Fitting a nanobody to an Lrp/AsnC family regulator

A surface where a helix lies beside a β-strand poses a mixed chemical problem: nonpolar side chains need covering, while any hydroxyl or backbone group that loses its water needs a new hydrogen-bond partner. Our target, an Lrp/AsnC family transcriptional regulator from a Thermoprotei archaeon, presents such a surface. All structures here are computed, so read every effect on binding as a prediction, not a measurement.

Target: MVEAYIHIRVETGKGPEVIKQLRALPEVKEVHPVTGPYDIIAKIEVTNTKALTELLVTKMHKIEGIRDTTTSIILD

Starting nanobody: EVQLVESGGGLVRAGGSLRLSCAASLRVFASRSLAAGWFRQDPGKEREFVAAISGFDGATSYPDSVKGRFTISKDNARNAVYLQMNNLKPEDTAVYYCAVGAIASSDVDDYAYWGQGTQVTVSS

This is the structural model for those sequences.
Amino acid sequence: MVEAYIHIRVETGKGPEVIKQLRALPEVKEVHPVTGPYDIIAKIEVTNTKALTELLVTKMHKIEGIRDTTTSIILD
Amino acid sequence: EVQLVESGGGLVRAGGSLRLSCAASLRVFASRSLAAGWFRQDPGKEREFVAAISGFDGATSYPDSVKGRFTISKDNARNAVYLQMNNLKPEDTAVYYCAVGAIASSDVDDYAYWGQGTQVTVSS
């Protein structure tokens, strides 16, 4: 089991739509708009690092309105 | 689906140089959440780690066998990853594969998407 935080920057005005799509994904356990250099933080759970790559490539990068993501894998 | 396509392989004499390129059908190499790697394989052997680069900070890693001779780099605007291979040796002869994963790793099992490979042949 791998847990990670995904920090997300969105195109202007796209935040609510992106949040809605993120919350619909079964791998995504929490989604919050945040202050600071990122617009959204999501917490995700996947089975392994290969599954993390598949989530990022097949689902996350297809969500219109996402400019950029940065992933932090939880080590504990 | 993401497709990875390697190019730039070929025949070169020992001591020569080649630059491999890997292009992707989706903007995976521009992502700070993804990592790229290069691996190589001789017939009948397991894939050997050659280089990795992190999308987050651009940190690179190499095994001792290629360190100082090979350089991995990426171009976010072109959505491409490169492997510059200098001072090539006959033992560098192999099929070279690019790969995409979530972490820059020497472990083949950490990569989800792979290219078809490009042949590099180094003659003495």

Numbering runs sequentially along each chain, without an antibody scheme. The target's helix carries Leu56 and Val57, and its strand carries Thr69, Thr70 and Thr71. The nanobody approaches mainly through its CDR1 and CDR3 loops. All mutations are in the nanobody, and each mutant is made from, and compared with, the incumbent, the best design so far.

Changing leucine 26 to alanine in CDR1 leaves predicted binding about the same. The leucine only grazes target Val57, and the alanine has no steady contact, so little seems to be at stake. The starting design remains the incumbent.

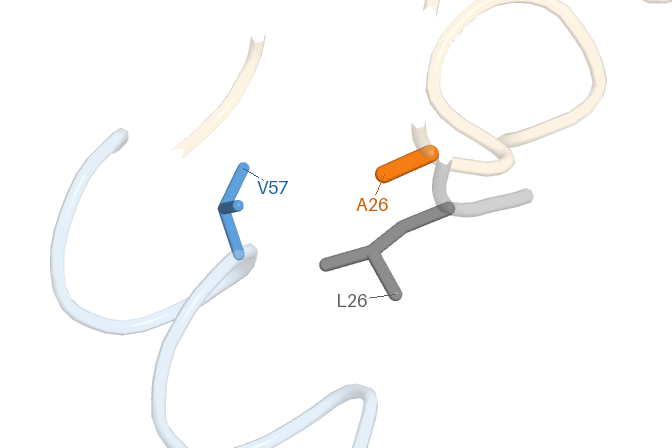
Leucine 26 to alanine near target Val57, with the old side chain gray, the new one orange and target residues blue. Each close-up shows one of several predicted models, with close polar atoms joined by dashes; the text counts only contacts that most of the models share.

Serine 31 to aspartate, also in CDR1, gives a large predicted gain. The serine merely brushes target His61 and Thr69. The aspartate packs against target Leu56, Thr69 and Thr70 and hydrogen-bonds to Thr69 and Thr71, plausibly because a carboxylate is a good acceptor for threonine hydroxyls. Nanobody Ser33 gives up its bonds to target Thr69, while nanobody Ala30 and Arg32 now pair with that residue backbone to backbone. This mutant becomes the incumbent.

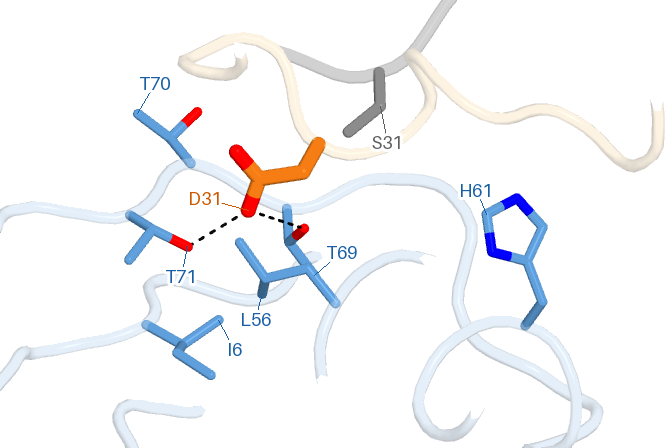
Serine 31 to aspartate, with target Leu56, Thr69, Thr70 and Thr71.

Glycine 101 to arginine in CDR3 brings a large predicted loss. The glycine hardly reaches target Thr53, and the mutant cannot be placed reliably on the target, so there are no new contacts to interpret.

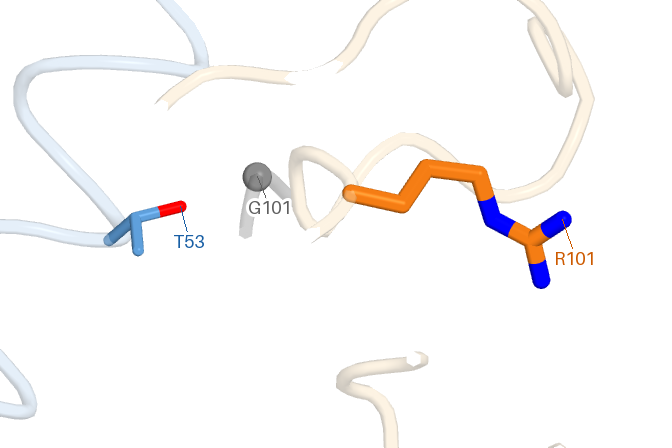
Glycine 101 to arginine beside target Thr53.

With leucine 26 to lysine, the predicted loss is large. In the incumbent, the leucine rests on target His61. The mutant has no trustworthy bound arrangement, leaving the cause open.

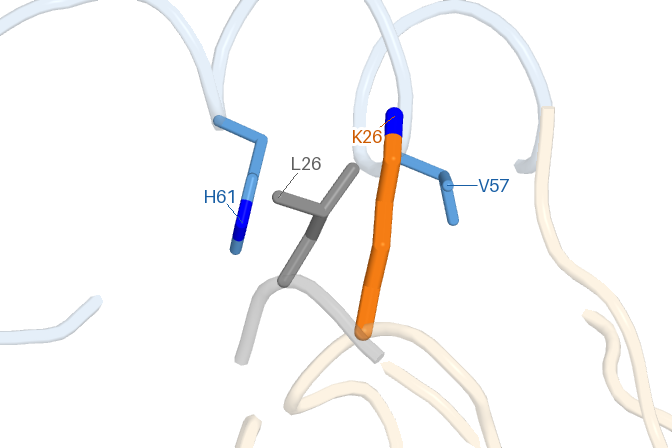
Leucine 26 to lysine, with target Val57 and His61.

Alanine 30 to glycine in CDR1 produces a large predicted loss. The backbone bond from this position to target Thr69 disappears, and nanobody Asp31 leaves Leu56 and Thr69 to bond with target His61. Glycine's flexibility may loosen the loop shape that pairs with the strand.

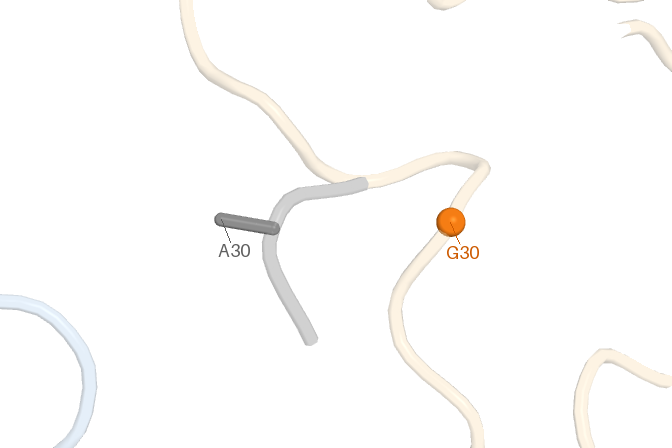
Alanine 30 to glycine, with the old binder laid onto the new pose and no target residue close enough to draw.

The next mutant combines leucine 26 to lysine, serine 54 to aspartate, glycine 101 to arginine and valine 108 to alanine, for a predicted gain. Lys26 packs on target His61 as leucine did, Arg101 skims target Thr49 and Thr53, and positions 54 (CDR2) and 108 (CDR3) make no steady contact before or after. Elsewhere in CDR3, Ala102 gains packing on target Thr53 and Ile103 on target Ile73, while Ala112 loses its hold on the helix. No single mutation can take the credit, and the contacts do not explain why two that fare badly alone are tolerated here. This mutant becomes the incumbent.

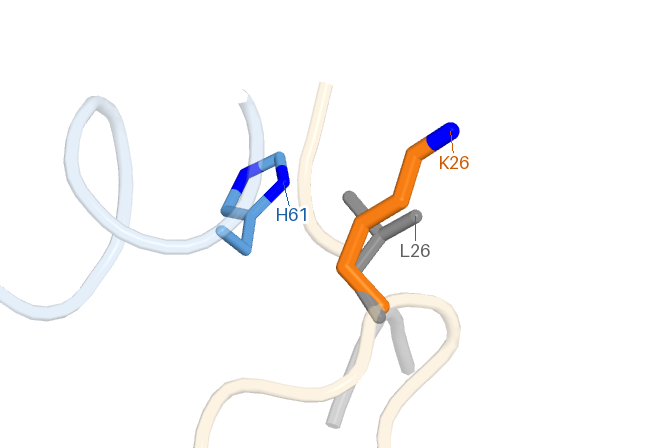
Leucine 26 to lysine beside target His61.

Together, arginine 27 to tyrosine, aspartate 31 to glutamine, serine 33 to threonine and alanine 102 to leucine cause a large predicted loss. Tyr27 trades a bond to the backbone of target Arg67 for packing on Met60, His61 and Ile66. Gln31 loses the bonds to target Thr69 and Thr71, Thr33 the bond to Thr71's backbone, and Leu102 its backbone bond to target Thr53. The new packing apparently cannot repay the lost hydrogen bonds, though the blame cannot be divided.

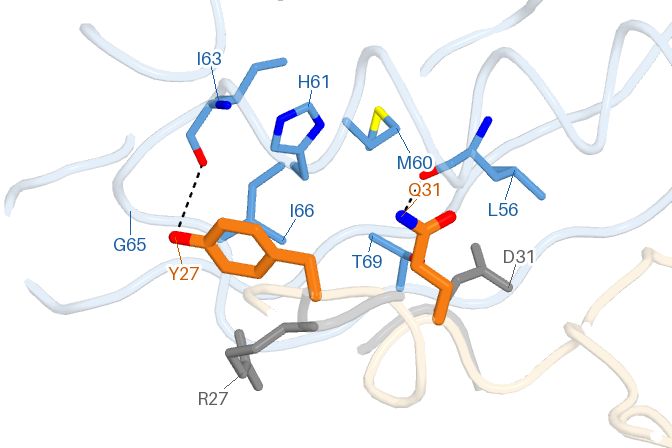
Aspartate 31 to glutamine and arginine 27 to tyrosine, with target Leu56, Met60, His61, Ile66 and Thr69.

Tyrosine 113 to histidine in CDR3 yields a predicted loss. The tyrosine lies across target Thr53, Glu54, Val57 and Thr58. Histidine adds a hydrogen bond to Glu54 but no longer covers Thr53 or Thr58, suggesting that broad coverage of the helix is worth more.

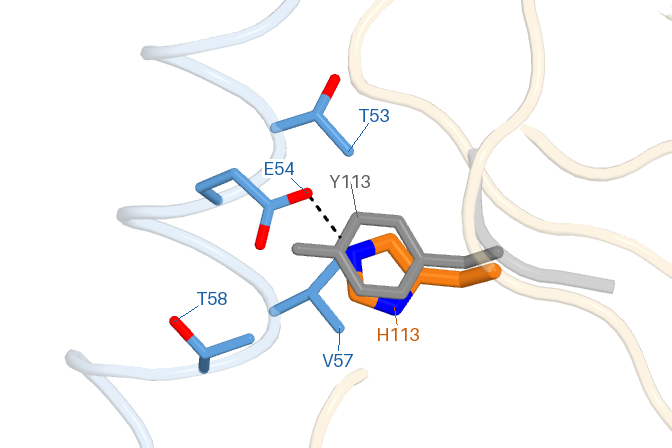
Tyrosine 113 to histidine, with target Thr53, Glu54, Val57 and Thr58.

For serine 33 to asparagine in CDR1, the result is a large predicted loss. Both side chains bond to the backbone of target Thr71, but only serine also packs against that residue. The larger amide may fit poorly so near the strand.

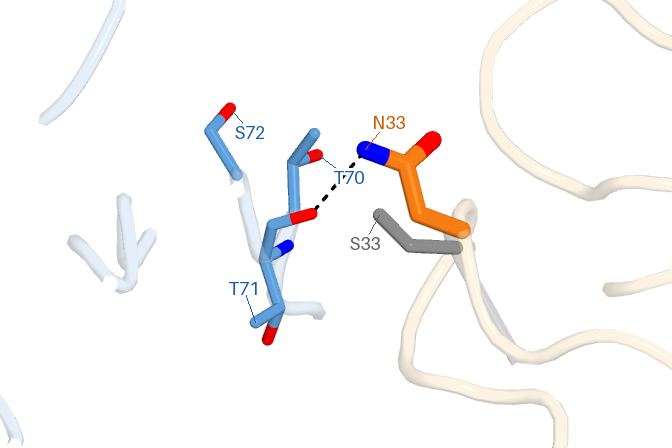
Serine 33 to asparagine, with target Thr70, Thr71 and Ser72.

Combining alanine 30 to phenylalanine, arginine 32 to lysine, serine 33 to valine and phenylalanine 56 to leucine leads to a large predicted loss. The original CDR1 residues bond to target Thr69 and Thr71, and Phe56, in CDR2, packs on target Thr70. No dependable complex emerges, so disruption along the strand is only an inference.

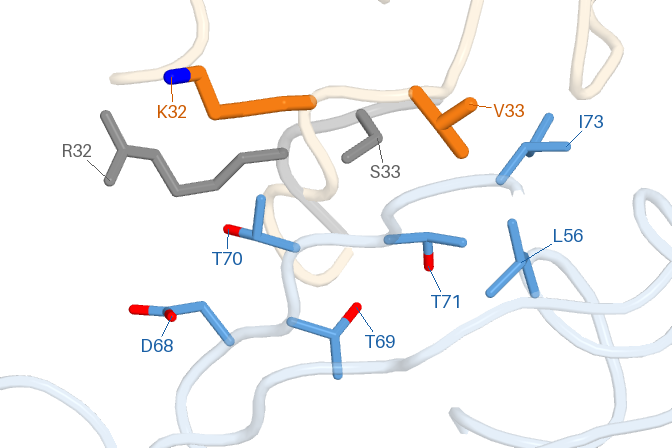
Serine 33 to valine and arginine 32 to lysine, with target Asp68, Thr69, Thr70 and Thr71.

Alanine 30 to leucine, arginine 32 to asparagine, serine 33 to glycine and leucine 34 to phenylalanine jointly incur a large predicted loss. These mutations alter the same strand-binding stretch, along with Leu34, which covers target Leu56 and Val57. The mutant's placement is too uncertain to single out a cause.

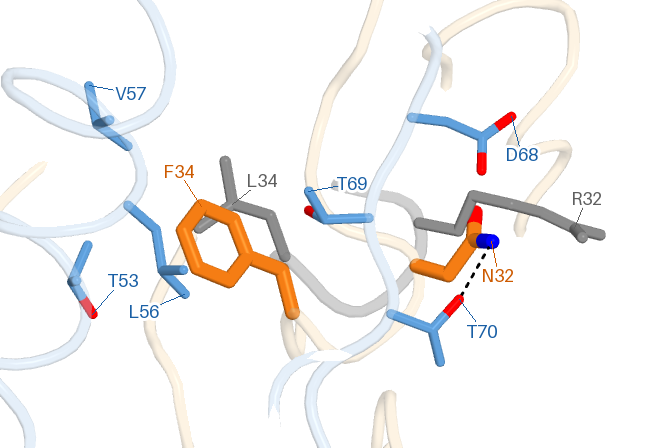
Arginine 32 to asparagine and leucine 34 to phenylalanine, with target Leu56, Val57, Thr69 and Thr70.

Tyrosine 113 to asparagine results in a large predicted loss. The short amide only grazes the helical patch that tyrosine covers, and a new bond from nanobody Arg101 to target Thr49 does not compensate. As with histidine, lost coverage is the likely cost.

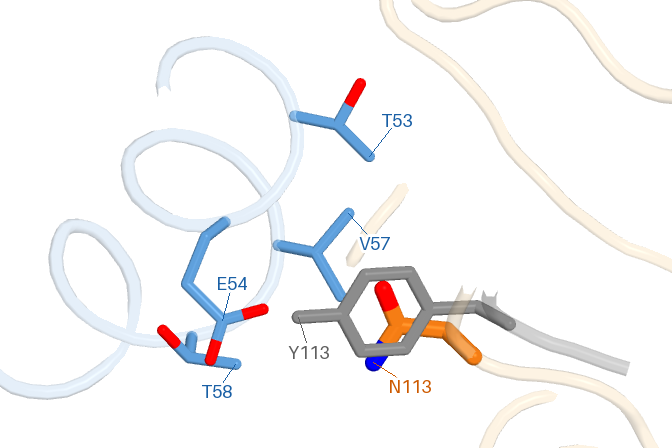
Tyrosine 113 to asparagine, with target Thr53, Glu54, Val57 and Thr58.

Lysine 26 to alanine makes essentially no predicted difference, and the incumbent stays. Alanine still packs on target His61, so lysine's length and charge appear dispensable.

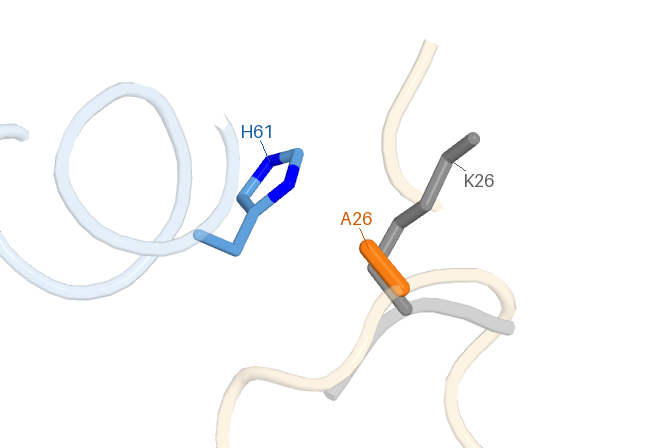
Lysine 26 to alanine beside target His61.

After aspartate 31 to glutamate, predicted binding is about level, and the incumbent stays. Glutamate keeps the bonds to target Thr69 and Thr71 and adds one to Thr71's backbone, while nanobody Leu34 slips off target Leu56. The carboxylate seems to matter more than the length of its stalk.

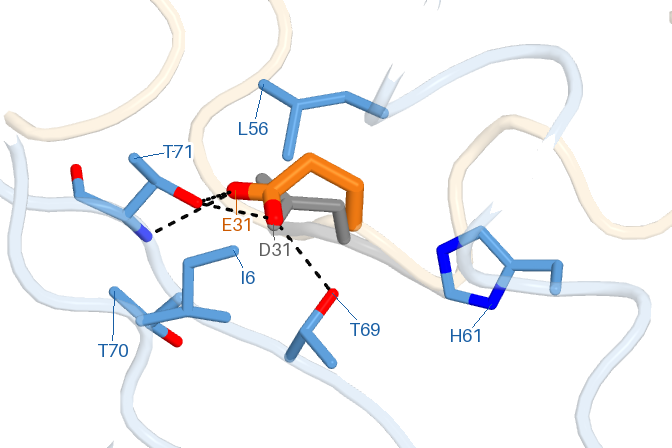
Aspartate 31 to glutamate, with target Leu56, Thr69, Thr70 and Thr71.

A mutant carrying arginine 32 to asparagine, arginine 101 to isoleucine, isoleucine 103 to valine and tyrosine 113 to phenylalanine shows a large predicted loss. Phe113 preserves tyrosine's packing, Asn32 keeps the backbone bond to target Thr69, and Ile101 remains marginal. Val103, however, no longer reaches target Thr49, while nanobody Ala30 and Asp31 lose their bonds to target Thr69 and Thr71, respectively. A shifted CDR1 may be responsible, but no mutation is isolated.

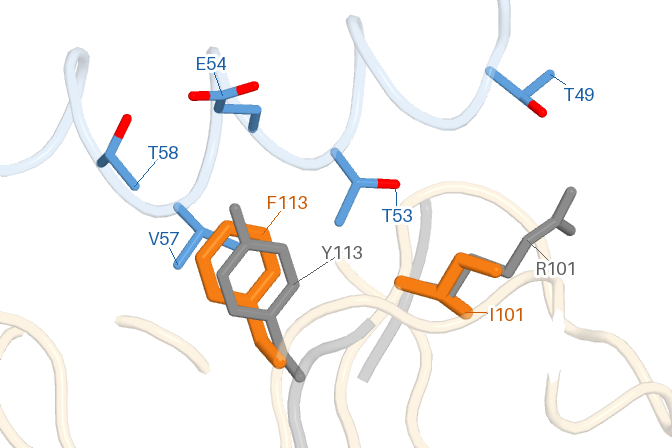
Tyrosine 113 to phenylalanine and arginine 101 to isoleucine, with target Thr49, Thr53, Glu54, Val57 and Thr58.

Valine 28 to leucine in CDR1 registers a predicted loss. Both residues pack on target Val57, so the contacts offer no explanation.

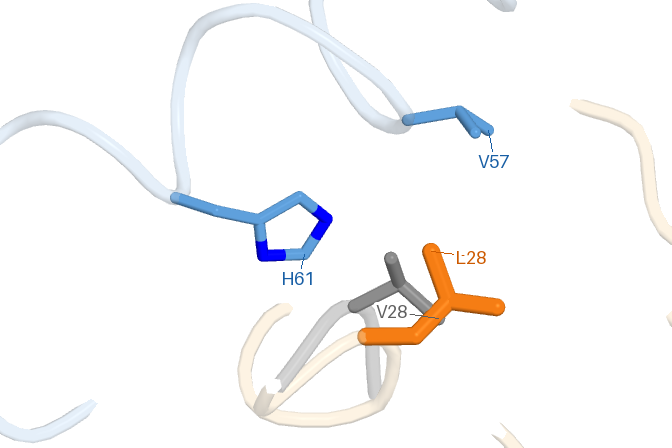
Valine 28 to leucine, with target Val57 and His61.

The best design overall carries serine 31 to aspartate plus the jointly introduced Lys26, Asp54, Arg101 and Ala108. Its modeled interface is confident, and it represents a large predicted gain over the start.

Final nanobody: EVQLVESGGGLVRAGGSLRLSCAASKRVFADRSLAAGWFRQDPGKEREFVAAIDGFDGATSYPDSVKGRFTISKDNARNAVYLQMNNLKPEDTAVYYCAVRAIASSDADDYAYWGQGTQVTVSS

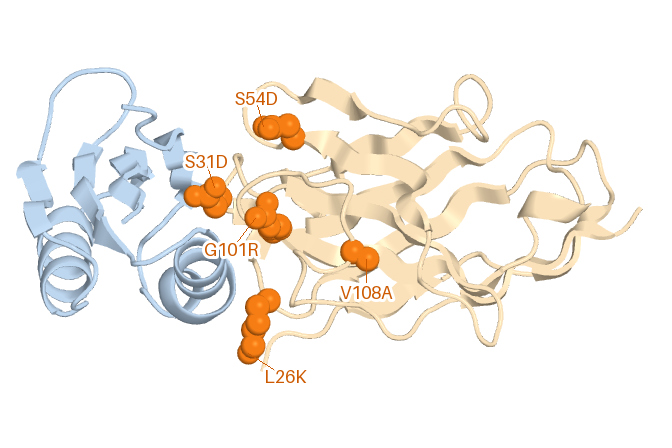
The final complex, with the target pale blue, the nanobody pale orange and side chains that differ from the start as orange spheres.

Along the target's strand, the predictions favor a carboxylate at nanobody position 31 facing Thr69 and Thr71, supported by alanine at 30, a small serine at 33 and backbone pairing from 30 and 32. Along the helix, they favor a broad aromatic side chain at 113, with tyrosine the best tested, and valine over leucine at 28. Nanobody Leu34, Phe56, Ala102 and Ile103 supply further nonpolar packing, though none is tested alone, while position 26 accepts a small side chain. The predictions argue against glycine at 30, asparagine at 33, smaller polar residues at 113, and giving up hydrogen bonds to the strand in exchange for bulk.